Student: How does a small helical protein grip a surface where greasy side chains sit among charged ones? The target is a response regulator receiver domain-containing protein from Algoriphagus, possibly just one domain of it, and the binder is a 69-residue minibinder.

Target sequence: MKIKLLIIDDDKVSLLIAEKFLIVSGIKKIVQEILIFNKPIDALKLLFAAEDNDEMCQLWILLDINMPKISGWDFLNRVESVDLKKDVKVIMLTSSISEEDKNRAASYNSVYGYISKPLDMDKCNEIKQIILNSENGI

Starting binder: SDEEVDALFALFQDFLKELKRSDDALEVIEEYREKFLEKGTDSEEARELLEIFLDILDDLAEIFAEENQ

The predicted pose of the binder on its target:
């Protein structure tokens, strides 16, 4: 099973911090590739591209909510509105701590977790656990 | 060693708050670089974490220097 981790956030500082902490946490022992997107439209282009690997590839997305033009909600709606031929799973990684946003995120079938920024090592370990637990019974 | 790691994370959170408040990101980055260098790093874990934070500060300085030009 090949796992790609996409990090989507319009804030370049948040992207830099997330990537560095995740690498230090040892996430690369679990995922084979980390892809950084500061524009959600570019991540959508990747998701809908026909050239992606077959059923042997699982995509995990760390997704911010508050992004201009295409919000995290807009992103989720697009991902779930189409029958993707890809295994796509999302963890929200966002500054929002509101119960309303947490509950909304939980209503999406693709969402497996909700992590508040800023990341620390405990939160990185939580992200790794969510990914590992989703593989069910290894 | 946990105390050193906790102190480094606490300092980093203070840095992020000041960076968000400030009109001069490069000044905040340099101020906090000095503060990070003053922290105790007797443990290997703390030394490794300090290097990561200093690397983040260097990368952020590059980003903000481009925006100020």
């Amino acid at each position: 099973m090949k796992i790609k981790l996409l990090i989507i956030d319009d804030d370049k500082v948040s992207l830099l911090i997330a990537e560095k902490f995740l690498i230090v946490s040892g996430i690369k022992k679990i995922v084979q590739e980390i892809l950084i997107f500061n524009k959600p439209i570019d991540a959508l282009k990747l998701l809908f591209a026909a050239e992606d690997n077959d059923e042997m590839c699982q995509l995990w997305i760390l997704l911010d909510i508050n992004m201009p033009k295409i919000s995290g909600w807009d992103f989720l709606n697009r991902v779930e509105s189409v029958d993707l031929k890809k295994d796509v799973k999302v963890i929200m990684l966002t500054s929002s701590i509101s119960e309303e946003d947490k509950n909304r995120a939980a209503s999406y079938n693709s969402v497996y977790g909700y992590i508040s920024k800023p990341l620390d090592m405990d939160k990185c370990n939580e992200i790794k656990q969510i990914i590992l637990n989703s593989e069910n019974g290894i | 060693s946990d105390e050193e790691v906790d102190a480094l994370f606490a300092l980093f959170q203070d840095f992020l708050k000041e960076l968000k408040r400030s009109d001069d990101a490069l000044e905040v980055i340099e101020e906090y670089r000095e503060k990070f260098l003053e922290k105790g790093t007797d443990s290997e874990e703390a030394r490794e974490l300090l290097e990561i934070f200093l690397d983040i500060l260097d990368d952020l300085a590059e980003i903000f220097a481009e925006e100020n030009q």

Tutor: It has to cover the nonpolar groups without burying an unpartnered charge. Here a prediction model supplies every structure and effect, and no binding has been measured.

At the start, the binder's first helix sets Phe9 against the target's Phe21, Asp120 and Met121, Phe12 against Ile17 and Phe21, and Leu16 against Ile17. From its third helix, Ile52 meets the target's Val24, Phe53 meets Phe21, Ile56 meets Lys20, and Leu60 and Phe64 meet Val13. The binder's Asp55 and Asp59 form salt bridges with the target's Lys20. Both chains have a Leu16, so I'll specify which.

Student: Call the best design so far the parent sequence. Does tyrosine in place of Phe9 reduce the binder's affinity?

Tutor: No, it raises the predicted affinity greatly. The ring stays against the target's Phe21 and Asp120, and the residue now hydrogen bonds to the backbone of Met121. The binder's Leu16 also reaches the target's Pro118, while Leu49 and Ile52 reach Phe21. The added hydroxyl probably supplies a polar anchor without sacrificing aromatic packing. This candidate becomes the parent sequence.

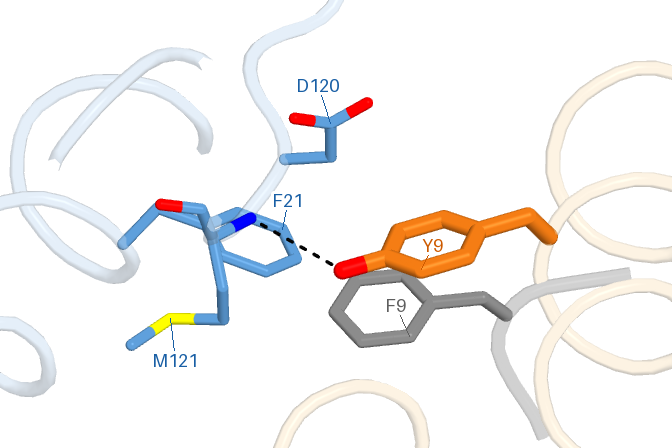
Tyrosine in place of Phe9 beside the target's Phe21, Asp120 and Met121, with the old side chain gray, the new one orange and target residues blue. The close-ups each come from a single predicted structure, whose polar contacts are dashed; the description keeps to bonds found in a majority of the models.

Student: With tryptophan in place of Phe53, how does the binder compare with the parent sequence?

Tutor: It is predicted to bind far worse. Phe53 rests on the target's Phe21, but with tryptophan the model cannot place the binder reliably. The larger indole may not fit, so Phe53 stays.

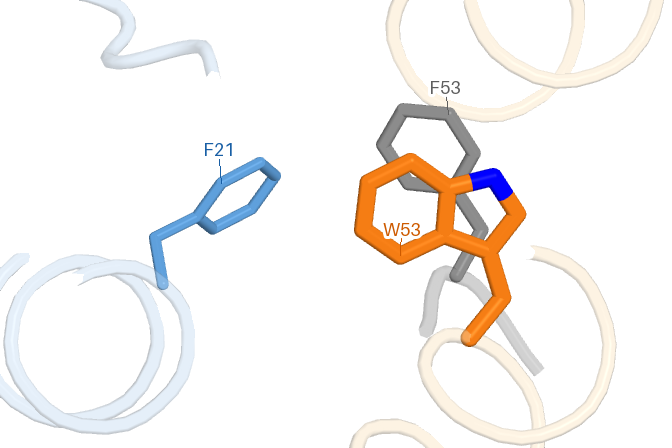
Tryptophan in place of Phe53, with the target's Phe21.

Student: Should a candidate with tyrosine in place of Ile56 bind worse?

Tutor: Yes, far worse in the prediction. In the parent sequence, Ile56 lies against the target's Leu16, Lys20 and Phe21, and the mutation leaves no trustworthy arrangement of the complex. I infer that a long, rigid ring crowds this central position.

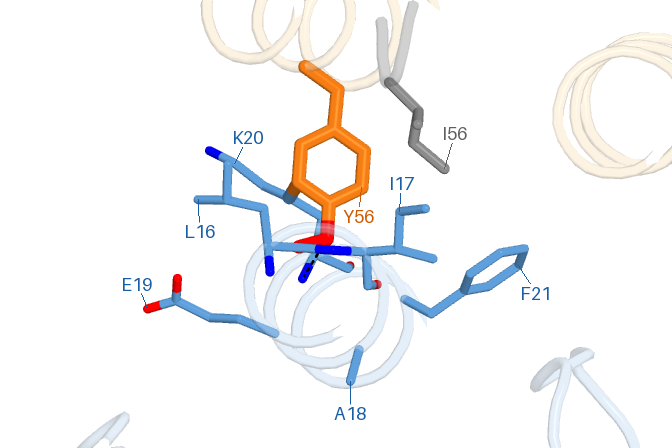
Tyrosine in place of Ile56, with the target's Leu16 through Phe21.

Student: Suppose we had methionine in place of Gln13. Would this be a poorer binder?

Tutor: No, it is expected to be about as good as before. Both side chains touch the target's Pro118 from the first helix, and making that contact less polar brings no evident benefit. Gln13 stays.

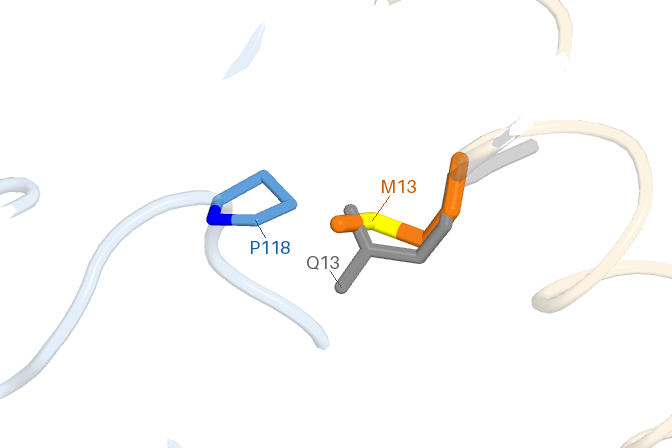
Methionine in place of Gln13, with the target's Pro118.

Student: How does arginine in place of Gln13 alter the interaction?

Tutor: The predicted interaction is essentially unaltered. Arginine gives up the contact with the target's Pro118 and finds no lasting substitute, which suggests that contact contributes little. The parent sequence stands.

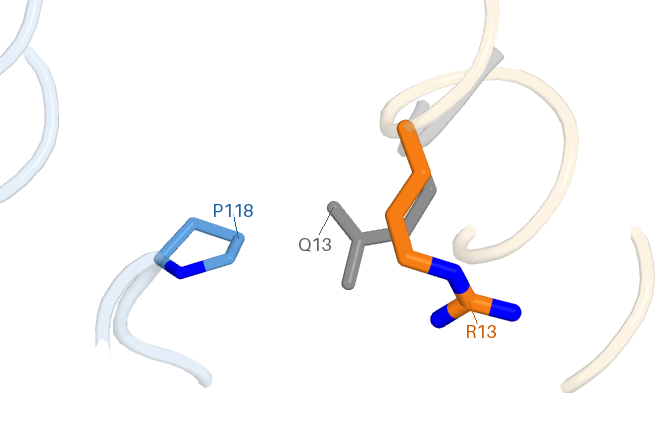
Arginine in place of Gln13, with the target's Pro118.

Student: True or false: tyrosine in place of Asp55, together with isoleucine in place of Asp59, changes binding very little.

Tutor: False; predicted binding deteriorates sharply. Both aspartates pair with the target's Lys20, and Asp59 also touches the target's Leu16. With both replaced, the model finds no dependable binding mode. Removing both acidic partners could be responsible, as could the added bulk, and we cannot separate the mutations.

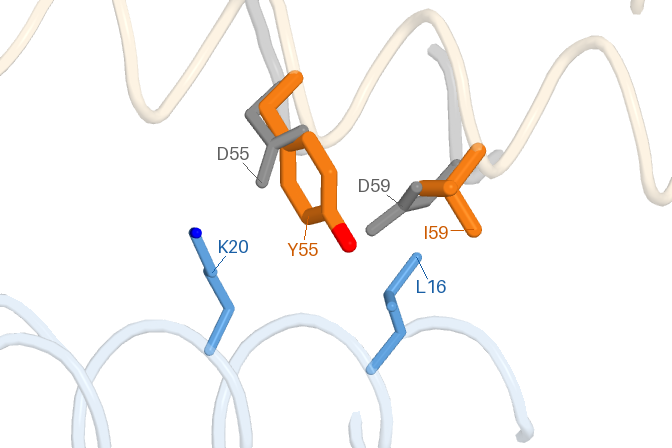
Tyrosine in place of Asp55 and isoleucine in place of Asp59, with the target's Leu16 and Lys20.

Student: Does glycine in place of Asp59 reduce affinity?

Tutor: No, the computed affinity rises. Position 59 loses its salt bridge and only grazes the target's Leu16, but the binder's Asp55 now nestles against Lys20 and Ile56 reaches Ile17. Glycine usually destabilizes a helix, yet here removing the side chain may let the third helix settle more snugly. That salt bridge appears dispensable, and Gly59 joins Tyr9 in the parent sequence.

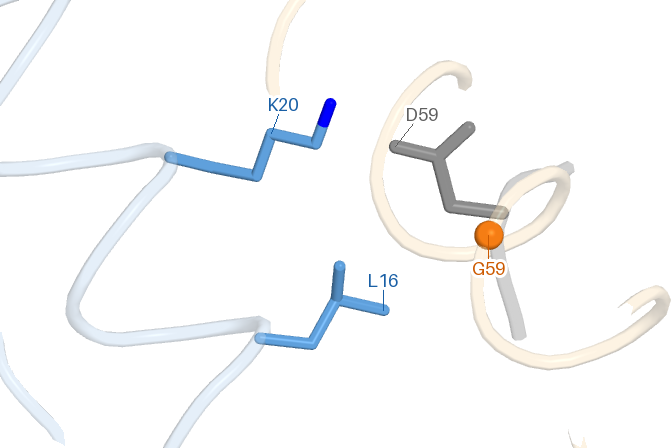
Glycine in place of Asp59, with the target's Leu16 and Lys20.

Student: How does a candidate with serine in place of Leu49 compare?

Tutor: It is modelled as binding far worse. Leu49, on the third helix, leans on the target's Phe21, whereas serine makes no stable contact. The hydrogen bond from the binder's Tyr9 to Met121 also disappears. A small polar residue probably leaves this end of the interface poorly supported.

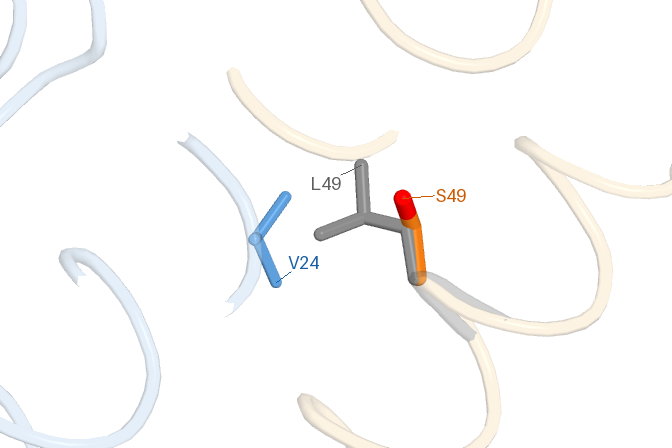
Serine in place of Leu49, with the old binder laid onto the new pose and the target's Val24 drawn.

Student: Should tyrosine in place of Leu49 bind worse than the parent sequence?

Tutor: Yes, it is predicted to bind worse, though the drop is smaller than with serine. Tyrosine meets the target's Met121 instead of Phe21. The binder's Ile63 picks up the target's Leu16, but Ile56 loses Ile17. In this parent sequence, leucine's shape seems to seat the helix better than either replacement, so it stays.

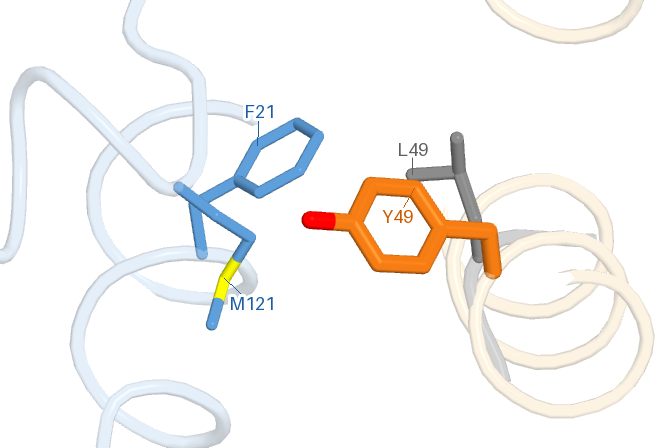
Tyrosine in place of Leu49, with the target's Phe21 and Met121.

Student: Would valine in place of Ile52 make a poorer binder?

Tutor: No, the prediction is about as good as before. Valine is one carbon smaller but still reaches the target's Phe21 and Val24, so that carbon seems to add little. The mutation is not carried forward.

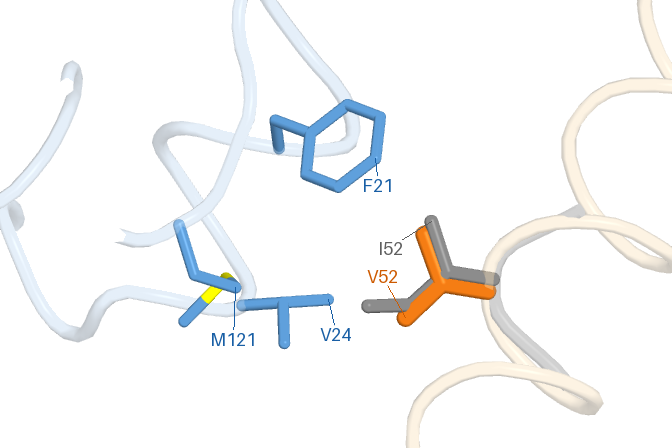
Valine in place of Ile52, with the target's Phe21, Val24 and Met121.

Student: What does glutamine in place of Leu60 do to the interaction?

Tutor: It greatly diminishes the computed interaction. Leu60 covers the target's Val13 and Leu16, and with glutamine the binder's placement becomes uncertain. Those nonpolar side chains offer an amide no hydrogen bonds to replace the ones it makes with water, which likely explains the loss.

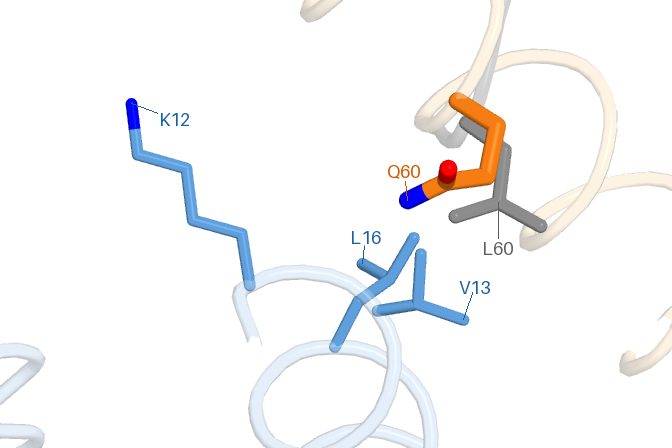
Glutamine in place of Leu60, with the target's Lys12, Val13 and Leu16.

Student: True or false: phenylalanine in place of Ile52, with isoleucine in place of Leu60, changes binding very little.

Tutor: False; predicted binding improves. Phe52 keeps the target's Phe21 and Val24 and extends to Lys20, whose long hydrocarbon stem can lie against a ring. Ile60 keeps Val13 but lets go of the target's Leu16, while the binder's Ile63 gains both.

There are losses too: Tyr9's hydrogen bond, Leu49's contact with Phe21, and Asp55's close packing against Lys20. Broader nonpolar coverage may outweigh them, though neither mutation can take the credit alone. Both enter the parent sequence.

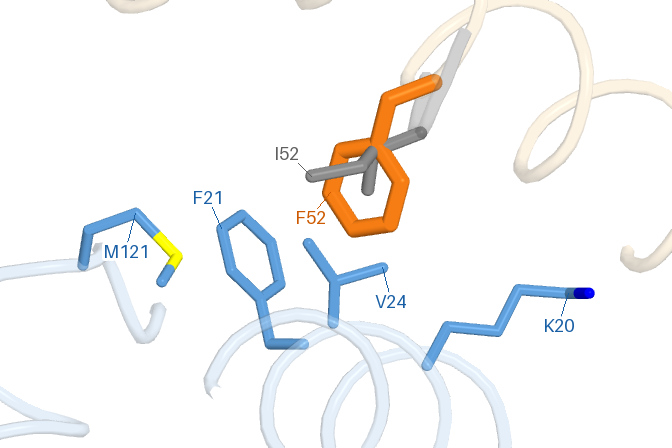
Phenylalanine in place of Ile52, with the target's Lys20, Phe21, Val24 and Met121.

Student: Does valine in place of the binder's Leu16, along with valine in place of Phe52, reduce affinity?

Tutor: Yes, it reduces the predicted affinity. The binder's Leu16 spans the target's Ile17 and Pro118, whereas valine only brushes Ile17. Val52 retains Phe21 and Val24 but misses Lys20. Tyr9's hydrogen bond returns and Ile56 gains the target's Leu16, apparently without compensating. The shorter side chains probably cover too little, though we cannot say which matters more.

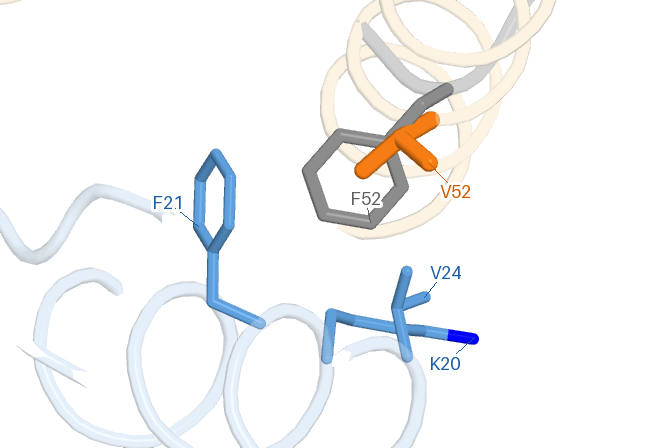
Valine in place of Phe52, with the target's Lys20, Phe21 and Val24.

Student: With leucine in place of Gln13, how does binding compare?

Tutor: It is predicted to be comparable. Glutamine now hardly reaches the target's Pro118, and leucine makes fuller contact, while the binder's Phe53 slips off Phe21. As with methionine and arginine, there is no reason to replace Gln13.

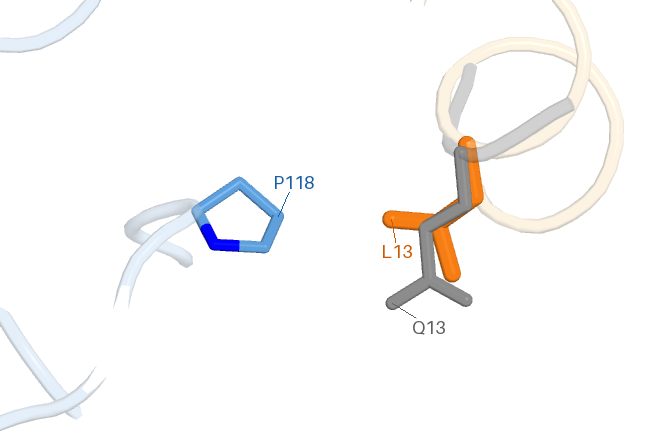
Leucine in place of Gln13, with the target's Pro118.

Student: Should tyrosine in place of Leu49, combined with alanine in place of Glu51, bind worse?

Tutor: No, it is expected to bind about the same. Leu49 has no regular target partner in this parent sequence, tyrosine reaches Met121, and Tyr9 regains its hydrogen bond. Position 51 stays off the target either way. Tyrosine may cost less than before because leucine no longer has a Phe21 contact to lose, but Ala51 clouds that comparison. Neither mutation is kept.

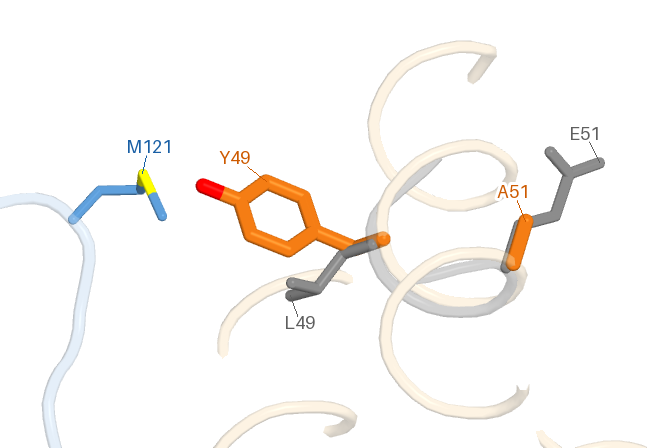
Tyrosine in place of Leu49 and alanine in place of Glu51, with the target's Met121.

Student: Suppose leucine stood in place of Phe53. Would the binder be poorer?

Tutor: No, it is modelled as about equally good. Leucine scarcely touches the target's Phe21, where the ring makes full contact, but Tyr9's hydrogen bond returns and Gln13 meets Pro118. Given the tryptophan result, this position seems to tolerate shrinking better than growing. Phe53 remains.

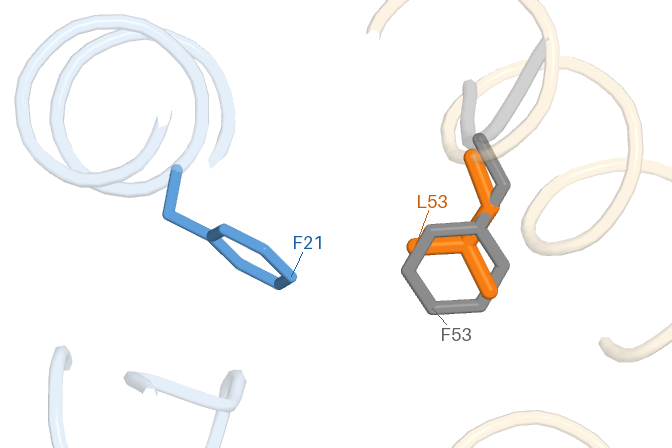
Leucine in place of Phe53, with the target's Phe21.

Student: How do alanine in place of the binder's Arg21 and arginine in place of Leu37 alter the interaction?

Tutor: They leave the predicted interaction much as it is. These positions, on the first and second helices, have no sustained contact with the target before or after, which probably explains the indifference. The parent sequence is unchanged.

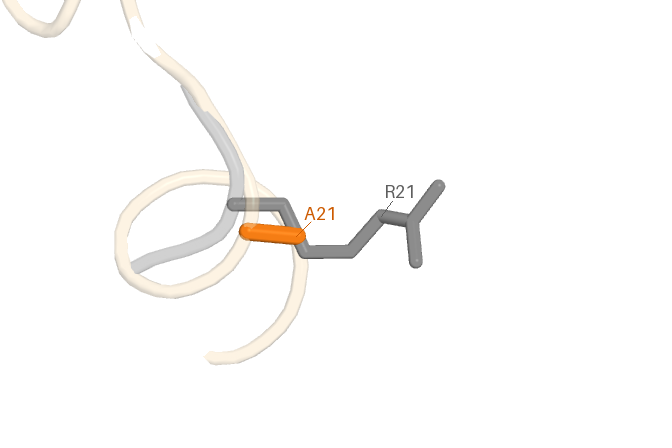
Alanine in place of the binder's Arg21, with no target residue near enough to draw.

Student: True or false: alanine in place of Glu38, plus proline in place of Thr41, changes binding very little.

Tutor: True, according to the prediction. Position 38 is on the second helix and position 41 is in a loop, where proline is often easier to accommodate. Neither the old nor the new residues engage the target, and neither mutation is adopted.

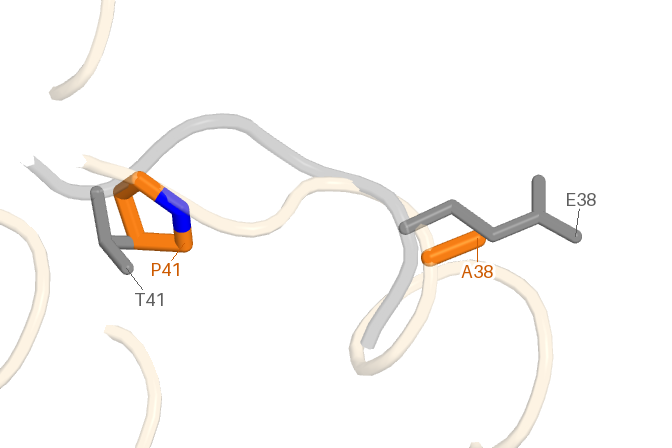
Alanine in place of Glu38 and proline in place of Thr41, with no target residue near enough to draw.

Student: Does glutamate in place of Ile63 reduce affinity?

Tutor: Yes, the computed affinity falls. Ile63, late in the third helix, covers the target's Lys12, Val13 and Leu16. Glutamate loses Val13 and only skims the others. A nearby lysine might seem to invite an acid, but no salt bridge appears, so the spot seems better served by a nonpolar side chain.

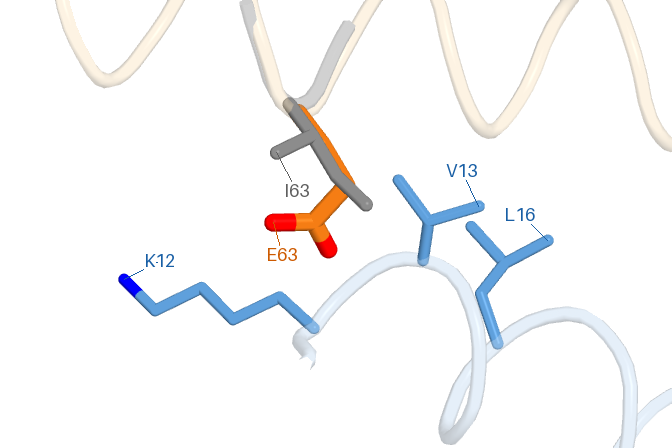
Glutamate in place of Ile63, with the target's Lys12, Val13 and Leu16.

Student: Which design comes out best overall?

Tutor: The one carrying Tyr9, Phe52, Gly59 and Ile60. It is predicted to bind far better than the starting binder, and its interface is modelled with confidence.

Final binder: SDEEVDALYALFQDFLKELKRSDDALEVIEEYREKFLEKGTDSEEARELLEFFLDILDGIAEIFAEENQ

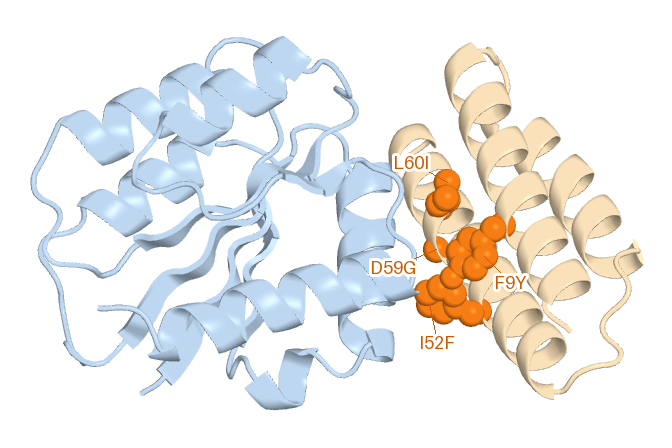
The whole final complex, with the target pale blue, the binder pale orange and side chains that differ from the start shown as orange spheres.

Student: So what does this target want from a binder?

Tutor: The predictions favor broad nonpolar coverage from two helices. Around the target's Phe21 sit the binder's Tyr9, Phe52, Phe53 and Ile56, with Phe52 also covering Lys20 and Val24. The binder's Phe12 and Leu16 cover Ile17, while Ile60, Ile63 and Phe64 gather on Val13.

Tyrosine is preferred to phenylalanine at position 9, although its hydrogen bond comes and goes and is absent from the final model. Asp55 supplies a salt bridge to the target's Lys20, while position 59 does better as glycine than as a second aspartate. Position 13 accepts varied side chains, and the mutations tried away from the interface offer no gain.

The predictions argue against larger rings at positions 53 and 56, serine at 49, glutamine at 60 and glutamate at 63. They also disfavor shortening both 16 and 52 to valine, or trading both aspartates at 55 and 59 for bulky uncharged residues. What they favor is nonpolar side chains sized to their places, with an acidic partner kept beside the target's Lys20.